The target was L-rhamnose mutarotase from Pseudomonadota: MTRRFCFALDLHDDADLIARYKAWHAPGQVPGPIIRSIREADIQSMEIWQAHDRMFMIMEVGDAFAPDAKAAADAASEDVQAWERLMWEFQKPLPKARPGEKWVAMTRIFTLEEQP

The starting binder was a nanobody, numbered here sequentially along its chain: QVQLQESGGGLVQAGGSLRLSCAASGRTVSLILMGWYRQAPGKEREFVATIYPGGTTQYADSVKGRFTISRDNAKNTVYLQMNSLKPEDTAVYYCAAAERFTGIPESPEDLFDYWGQGTQVTVSS

This is the structural model for those sequences.
Amino acid sequence: MTRRFCFALDLHDDADLIARYKAWHAPGQVPGPIIRSIREADIQSMEIWQAHDRMFMIMEVGDAFAPDAKAAADAASEDVQAWERLMWEFQKPLPKARPGEKWVAMTRIFTLEEQP
Amino acid sequence: QVQLQESGGGLVQAGGSLRLSCAASGRTVSLILMGWYRQAPGKEREFVATIYPGGTTQYADSVKGRFTISRDNAKNTVYLQMNSLKPEDTAVYYCAAAERFTGIPESPEDLFDYWGQGTQVTVSS
């Protein structure tokens, strides 16, 4: 069984920074340890979508995915920490994000399947 | 290990200004999340301001336009410039830091792991 999670995050509104952020996420450019960390957490798919300085991430996870375990593994990995510090050069928290919150979890407000 | 030491608190008249300092050791302040919280007697600790590793800042609505968070990387110090002070700004102000980030989206309720001892700010009418 898979579960879906959706998140929002902004980028600094600077054309060069946005271009560099996208380059870091091009095929083969994300460091191997980061990709391995994601797969080892039972994250089965992950996409980041961008419009101007807005981003949307959607991921689908398996039954073994445990958010607390993933957070703990990230905190213990110097490769992840280096990557996340680099990402903060490009990323801008949403205006109403909680202090220190990066990707903000979104709430589904409509689904066609629940309509008459 | 991150250690934080606040200074700059004191007594000030309403409408006045103060600058709080937070000297950090153990980590470079530009590489971690730094913030200010405050707690008035009998109230819960509340968020005041934060500065992200990339330099973006956030403020509580109650202090926007009056308070400014900044950092000096050479001194490894974060500041809170407080202008147009009001009696309701009276509180113990705490510097806080978080040094670890998750690569997967999560919303931990208490991200900040390191706290200073606090510095008293009293605003008289």

The site had a helical side and a loop side. The binder's CDR3 lay along the target helices running from K70 to W88 and reached the strand residues F7, M57 and W103. CDR2, helped by nearby binder residues, met the target loop from P93 to G100. All the structures and binding outcomes here were computed from modelled complexes, and none was measured.

With Q58F in place, the binder was predicted to fall far short of the starting sequence, which remained the parent. This CDR2 glutamine had rested on target P93 and hydrogen-bonded to the backbone of A97. Phenylalanine cannot make that bond, a plausible reason for the loss, although the mutant could not be placed reliably on the target.

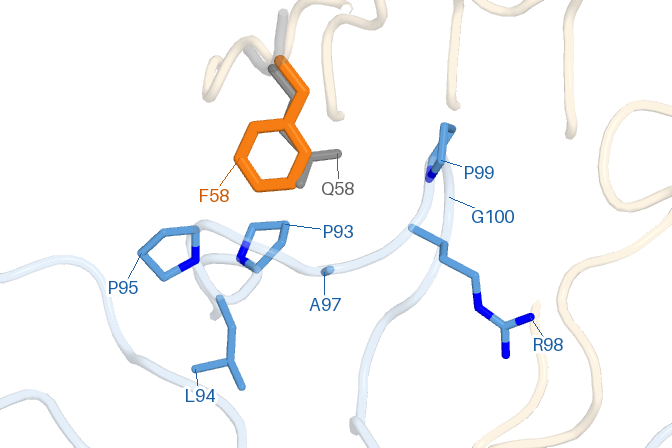
The Q58F swap beside target P93, A97 and P99, with the old side chain gray, the new one orange and target residues blue. Here and below, any dashes link polar atoms that lie close in one sampled model; only those that persist from model to model count as bonds in the text.

According to the prediction, the G103A mutant bound better than the parent sequence, and it became the new parent. This CDR3 position traded a backbone hydrogen bond to target D74 for one with the backbone of target W103, while binder F101 left target E84. Alanine restricts the chain more than glycine does, so it may have steadied the loop.

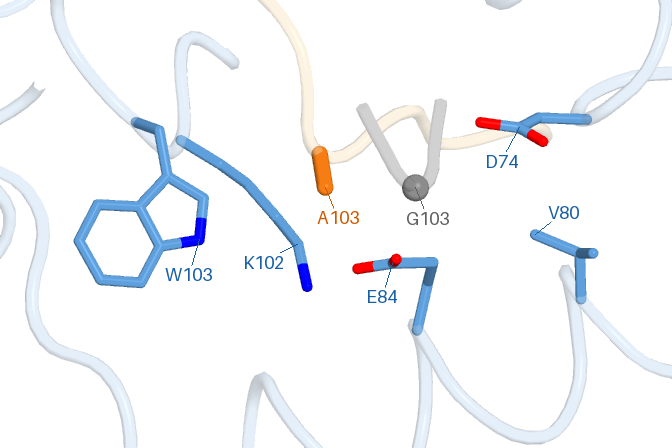
The G103A swap with target D74, V80, E84 and W103.

Once E106A was introduced, modelled binding stayed about as before, and the swap was not kept. The CDR3 glutamate's backbone had bonded to target R98, whereas alanine lay against target D68. Binder S107 also gained a hydrogen bond to D68 as binder P108 left R98, so gains and losses may have cancelled.

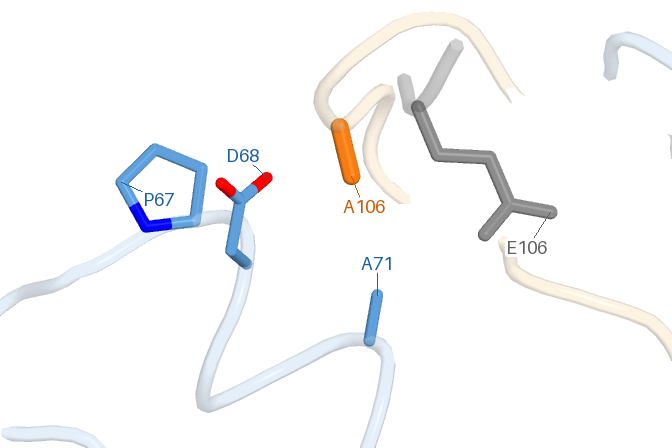
The E106A swap with target P67, D68 and A71.

Carrying F101L, the binder roughly matched the parent sequence in the prediction, and phenylalanine stayed. Leucine preserved this CDR3 position's backbone bond to target Q81 and its packing against R85, but touched E84 instead of W88. Binder L31 picked up target R85, while binder T102 lost target A71. An aromatic ring seemed dispensable here.

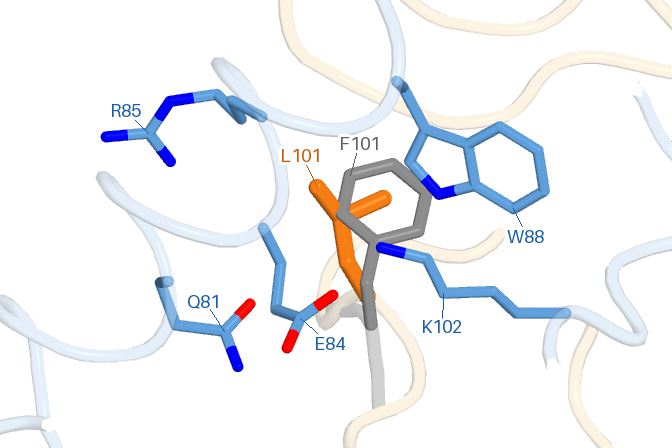
The F101L swap with target Q81, E84, R85 and W88.

The R100H mutant was predicted to bind much like the parent sequence and was set aside. Histidine in this CDR3 position still leaned on target A75 and Q81 but lost arginine's salt bridge to E78. New backbone hydrogen bonds from binder S107 and P108 to target R98 may have compensated.

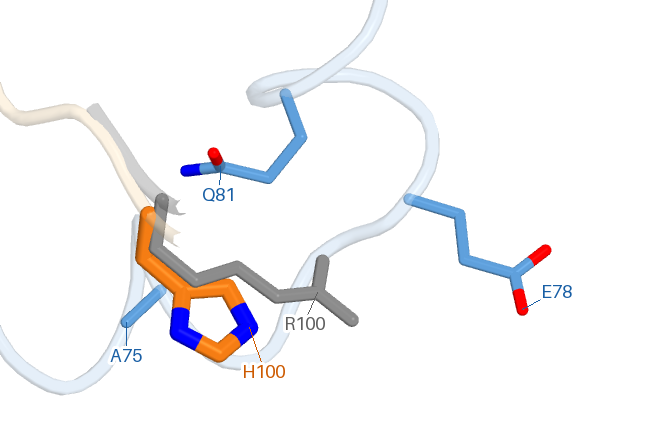
The R100H swap with target A75, E78 and Q81.

After the P108F swap, computed binding was essentially unchanged, so the parent sequence stood. The CDR3 proline had sat against target R98, which phenylalanine only grazed, and binder S107 gained a hydrogen bond to target D68. The larger ring apparently found nothing to fill.

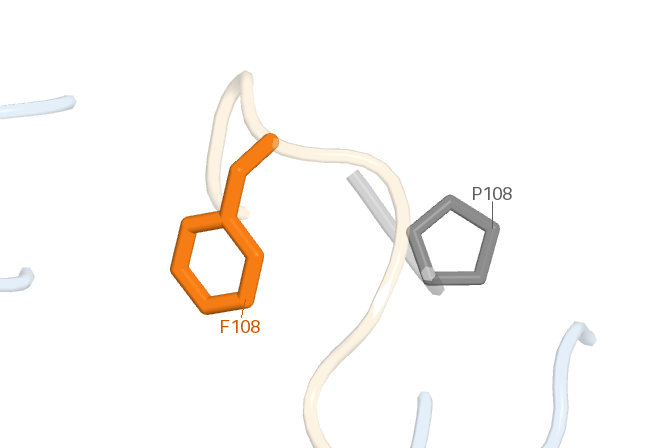
The P108F swap, with the old binder laid onto the new pose and no target residue near enough to draw.

With F101Y/T102Y/P108D in CDR3, the binder was predicted to underperform the parent sequence badly, and the swaps were dropped. The old residues had touched target Q81, R85 and W88 from position 101, A71 from 102 and R98 from 108. No trustworthy arrangement emerged for the mutant. Tyrosine might have crowded the helix where threonine fitted, but no single swap could be blamed.

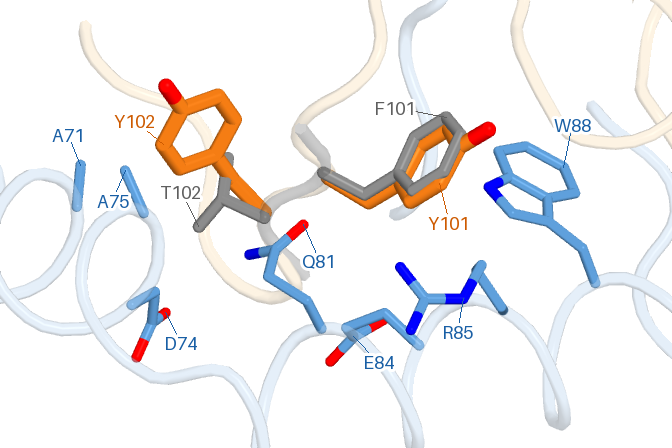
The F101Y and T102Y swaps with target A71, D74, Q81 and W88.

The prediction had the R100N mutant binding worse than the parent sequence, so arginine stayed. Like histidine, asparagine kept target A75 and Q81 and lost the bridge to E78, so that loss alone could not explain the result. Its smaller size, or the absence of the extra backbone bonds seen in the histidine mutant, may have made the difference.

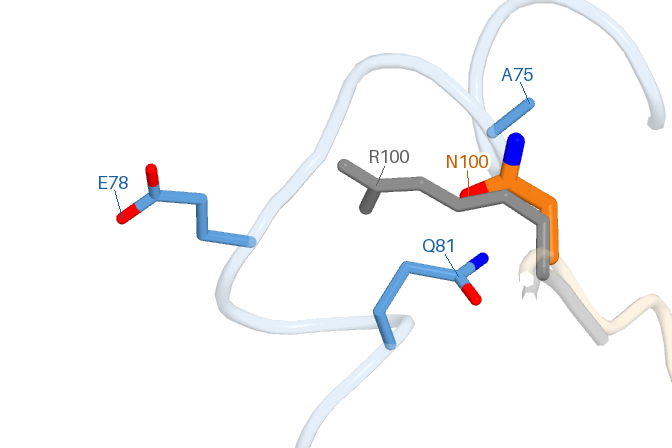
The R100N swap with target A75, E78 and Q81.

Once A103V was made, the binder was expected to hold the target more loosely, and alanine was retained. The backbone bond to target W103 disappeared, and valine merely brushed that residue, D74 and E84. Valine branches right beside the backbone, which may have displaced the loop without supplying useful packing.

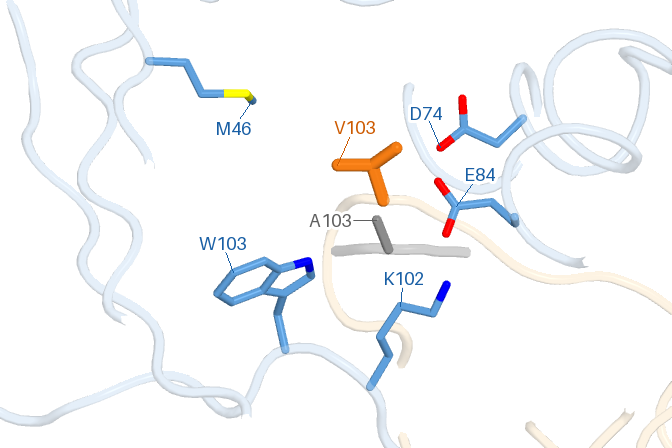
The A103V swap with target D74, E84 and W103.

With A98R/R100K/A103M in place, the binder outperformed the parent sequence in the prediction, and all three CDR3 swaps were carried forward. Methionine gave up the bond to target W103, restored the backbone bond to D74 and nestled among I38, D74, V80 and E84. Binder F101, T102 and P105 gained packing on target E84, D74 and W103, respectively. The binder's new R98 hardly reached target G100, and K100 kept target A75 and Q81 without the salt bridge. The contacts suggested that a long, unbranched side chain reached a recess that valine could not, although methionine was never tested alone.

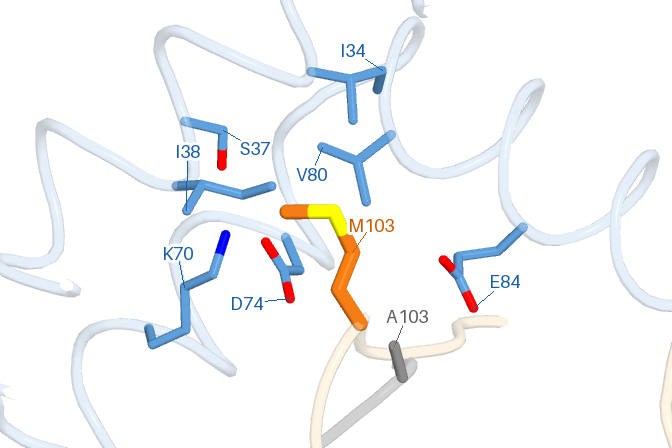
The A103M swap with target I34, I38, D74, V80 and E84.

By the prediction, the T56S/F101L/E109D mutant bound about as well as this new parent, and it was not adopted. Serine in CDR2 kept target P93 and added a hydrogen bond to H12. Leucine held target Q81 and E84 while exchanging W88 for R85, and either acid at CDR3 position 109 only skimmed target R98. The extra hydrogen bond brought no net benefit in this combination.

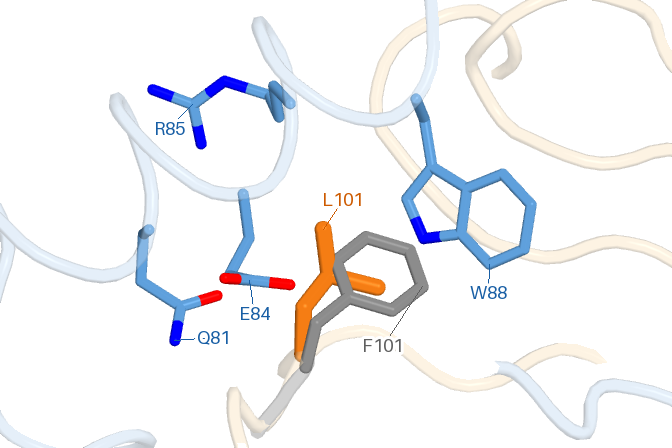
The F101L swap with target Q81, E84, R85 and W88.

After the P53F swap, modelled binding was weaker, and the parent sequence was retained. The CDR2 proline had rested on target W88, but phenylalanine lost it and made only glancing contact with R85. Binder I32 met W88 instead, evidently without making up for the compact proline's fit against the indole.

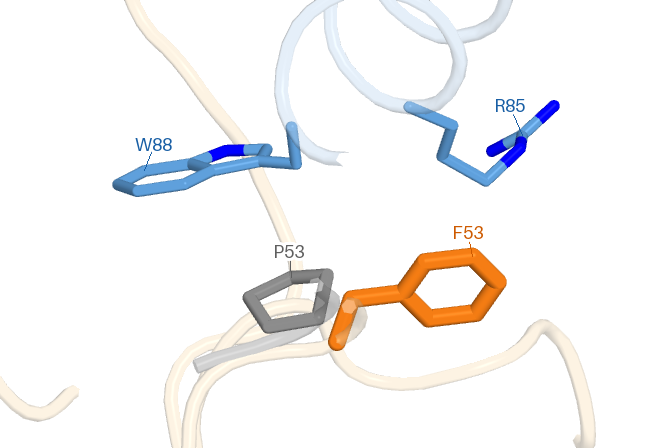
The P53F swap with target R85 and W88.

Bearing L33I/K100R/E109V, the binder was predicted to outperform the parent sequence and replaced it. Isoleucine in CDR1 kept target G100 and added W88, while binder F112 also reached G100. The restored arginine regained the salt bridge to target E78 and bonded to the backbone of A75, despite lying near the positive R85. Valine, like the glutamate before it, scarcely met target R98. Both the added packing and the arginine's polar contacts may have helped, but their shares could not be separated.

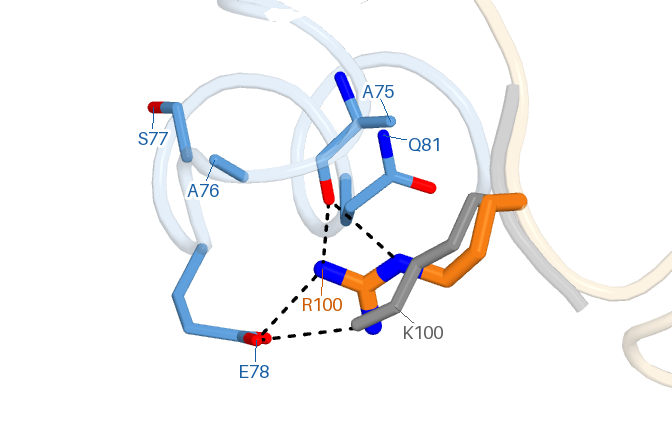
The K100R swap with target A75, E78 and Q81.

According to the prediction, the R100E/F101W/F112I mutant bound far worse than the parent sequence, and it was discarded. Glutamate kept only target A75 and put a negative charge where arginine had paired with E78. Tryptophan preserved the contacts of position 101, but isoleucine, late in CDR3, lost phenylalanine's hold on target P99 and G100. Binder Y52, T56 and L111 each lost a contact with that loop too. Both sides of the site suffered, most plausibly through positions 100 and 112.

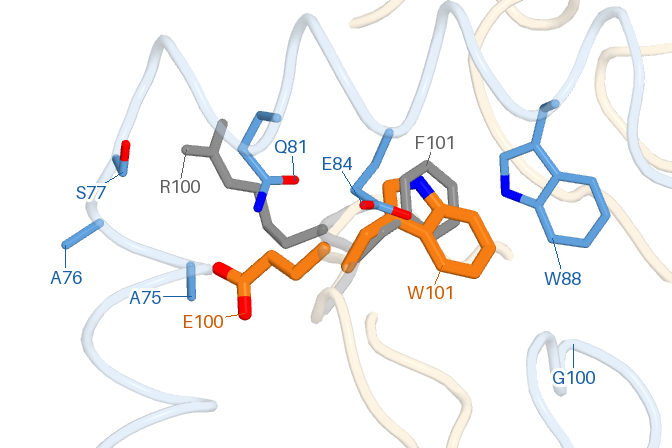
The F101W and R100E swaps with target A75, Q81, E84 and W88.

Once P105G was introduced, the binder was computed to bind about as before, and proline stayed. Its packing against target F7 and W103 dwindled to a light touch with glycine, and binder E106 lost target A71. This CDR3 contact with the strands apparently contributed little.

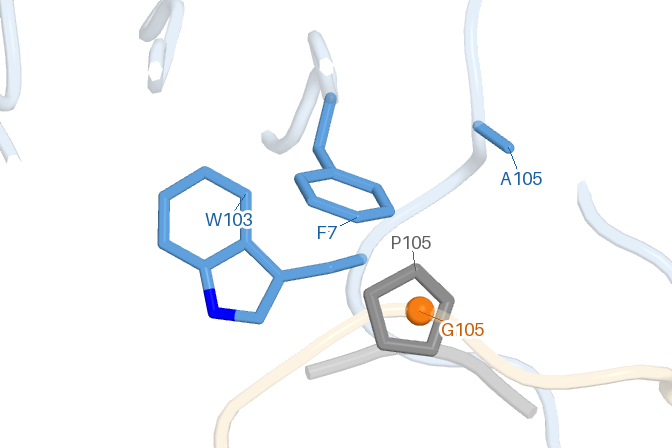
The P105G swap with target F7, W103 and A105.

With I33W/F101Y/F112W in place, predicted binding fell far below that of the parent sequence, and the swaps were rejected. Positions 101 and 112 kept their partners, and W33 even added target P93 and E101. Binder Y52, however, lost its packing on target G100 and its hydrogen bonds to the backbones of G100 and E101. The bulky tryptophans may have pushed it off the loop, though none of the swaps was tried alone.

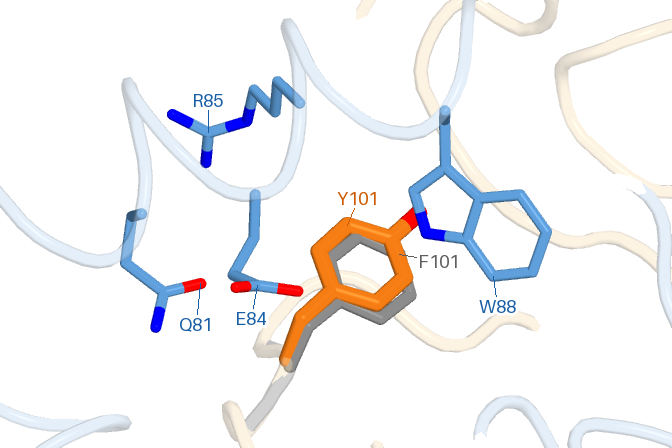
The F101Y swap with target Q81, E84, R85 and W88.

The best design overall carried L33I/A98R/G103M/E109V relative to the start: QVQLQESGGGLVQAGGSLRLSCAASGRTVSLIIMGWYRQAPGKEREFVATIYPGGTTQYADSVKGRFTISRDNAKNTVYLQMNSLKPEDTAVYYCAARERFTMIPESPVDLFDYWGQGTQVTVSS

It was predicted to bind far better than the starting nanobody, with moderate confidence in the modelled interface. In that complex, binder R98 also hydrogen-bonded to the backbone of target G100.

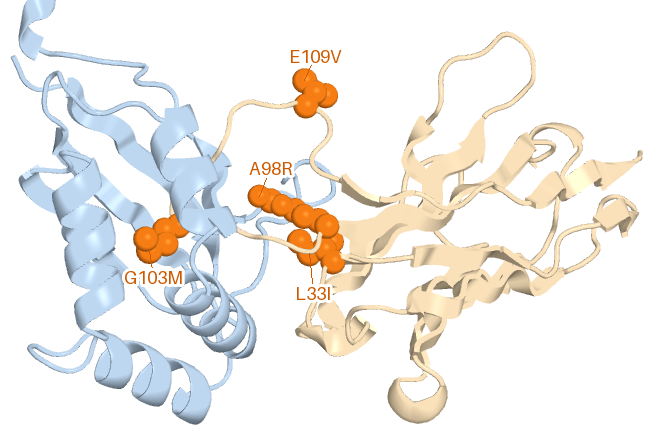
The whole final complex, with the target pale blue, the binder pale orange and side chains that differ from the start as orange spheres.

Taken together, the predictions favored a binder that held both sides of the site. Against the helices, they favored a long, unbranched hydrophobic residue at binder position 103 and arginine at 100 facing target E78, though both gains came in combined mutants. Phenylalanine or leucine served at 101, with the backbone bonded to target Q81. Against the target loop and W88, they favored binder Q58 and Y52 bonding to exposed backbone, supported by a compact proline at 53, a medium aliphatic residue at 33 and phenylalanine at 112. Binder positions 105, 106, 108 and 109 tolerated some change. The predictions disfavored phenylalanine at 53 or 58, valine at 103 and asparagine at 100. Less certainly, since the evidence came from combined swaps, they argued against an acid at 100, tyrosine at 102, isoleucine at 112 and added bulk at 33 and 112 that could cost Y52 its hydrogen bonds.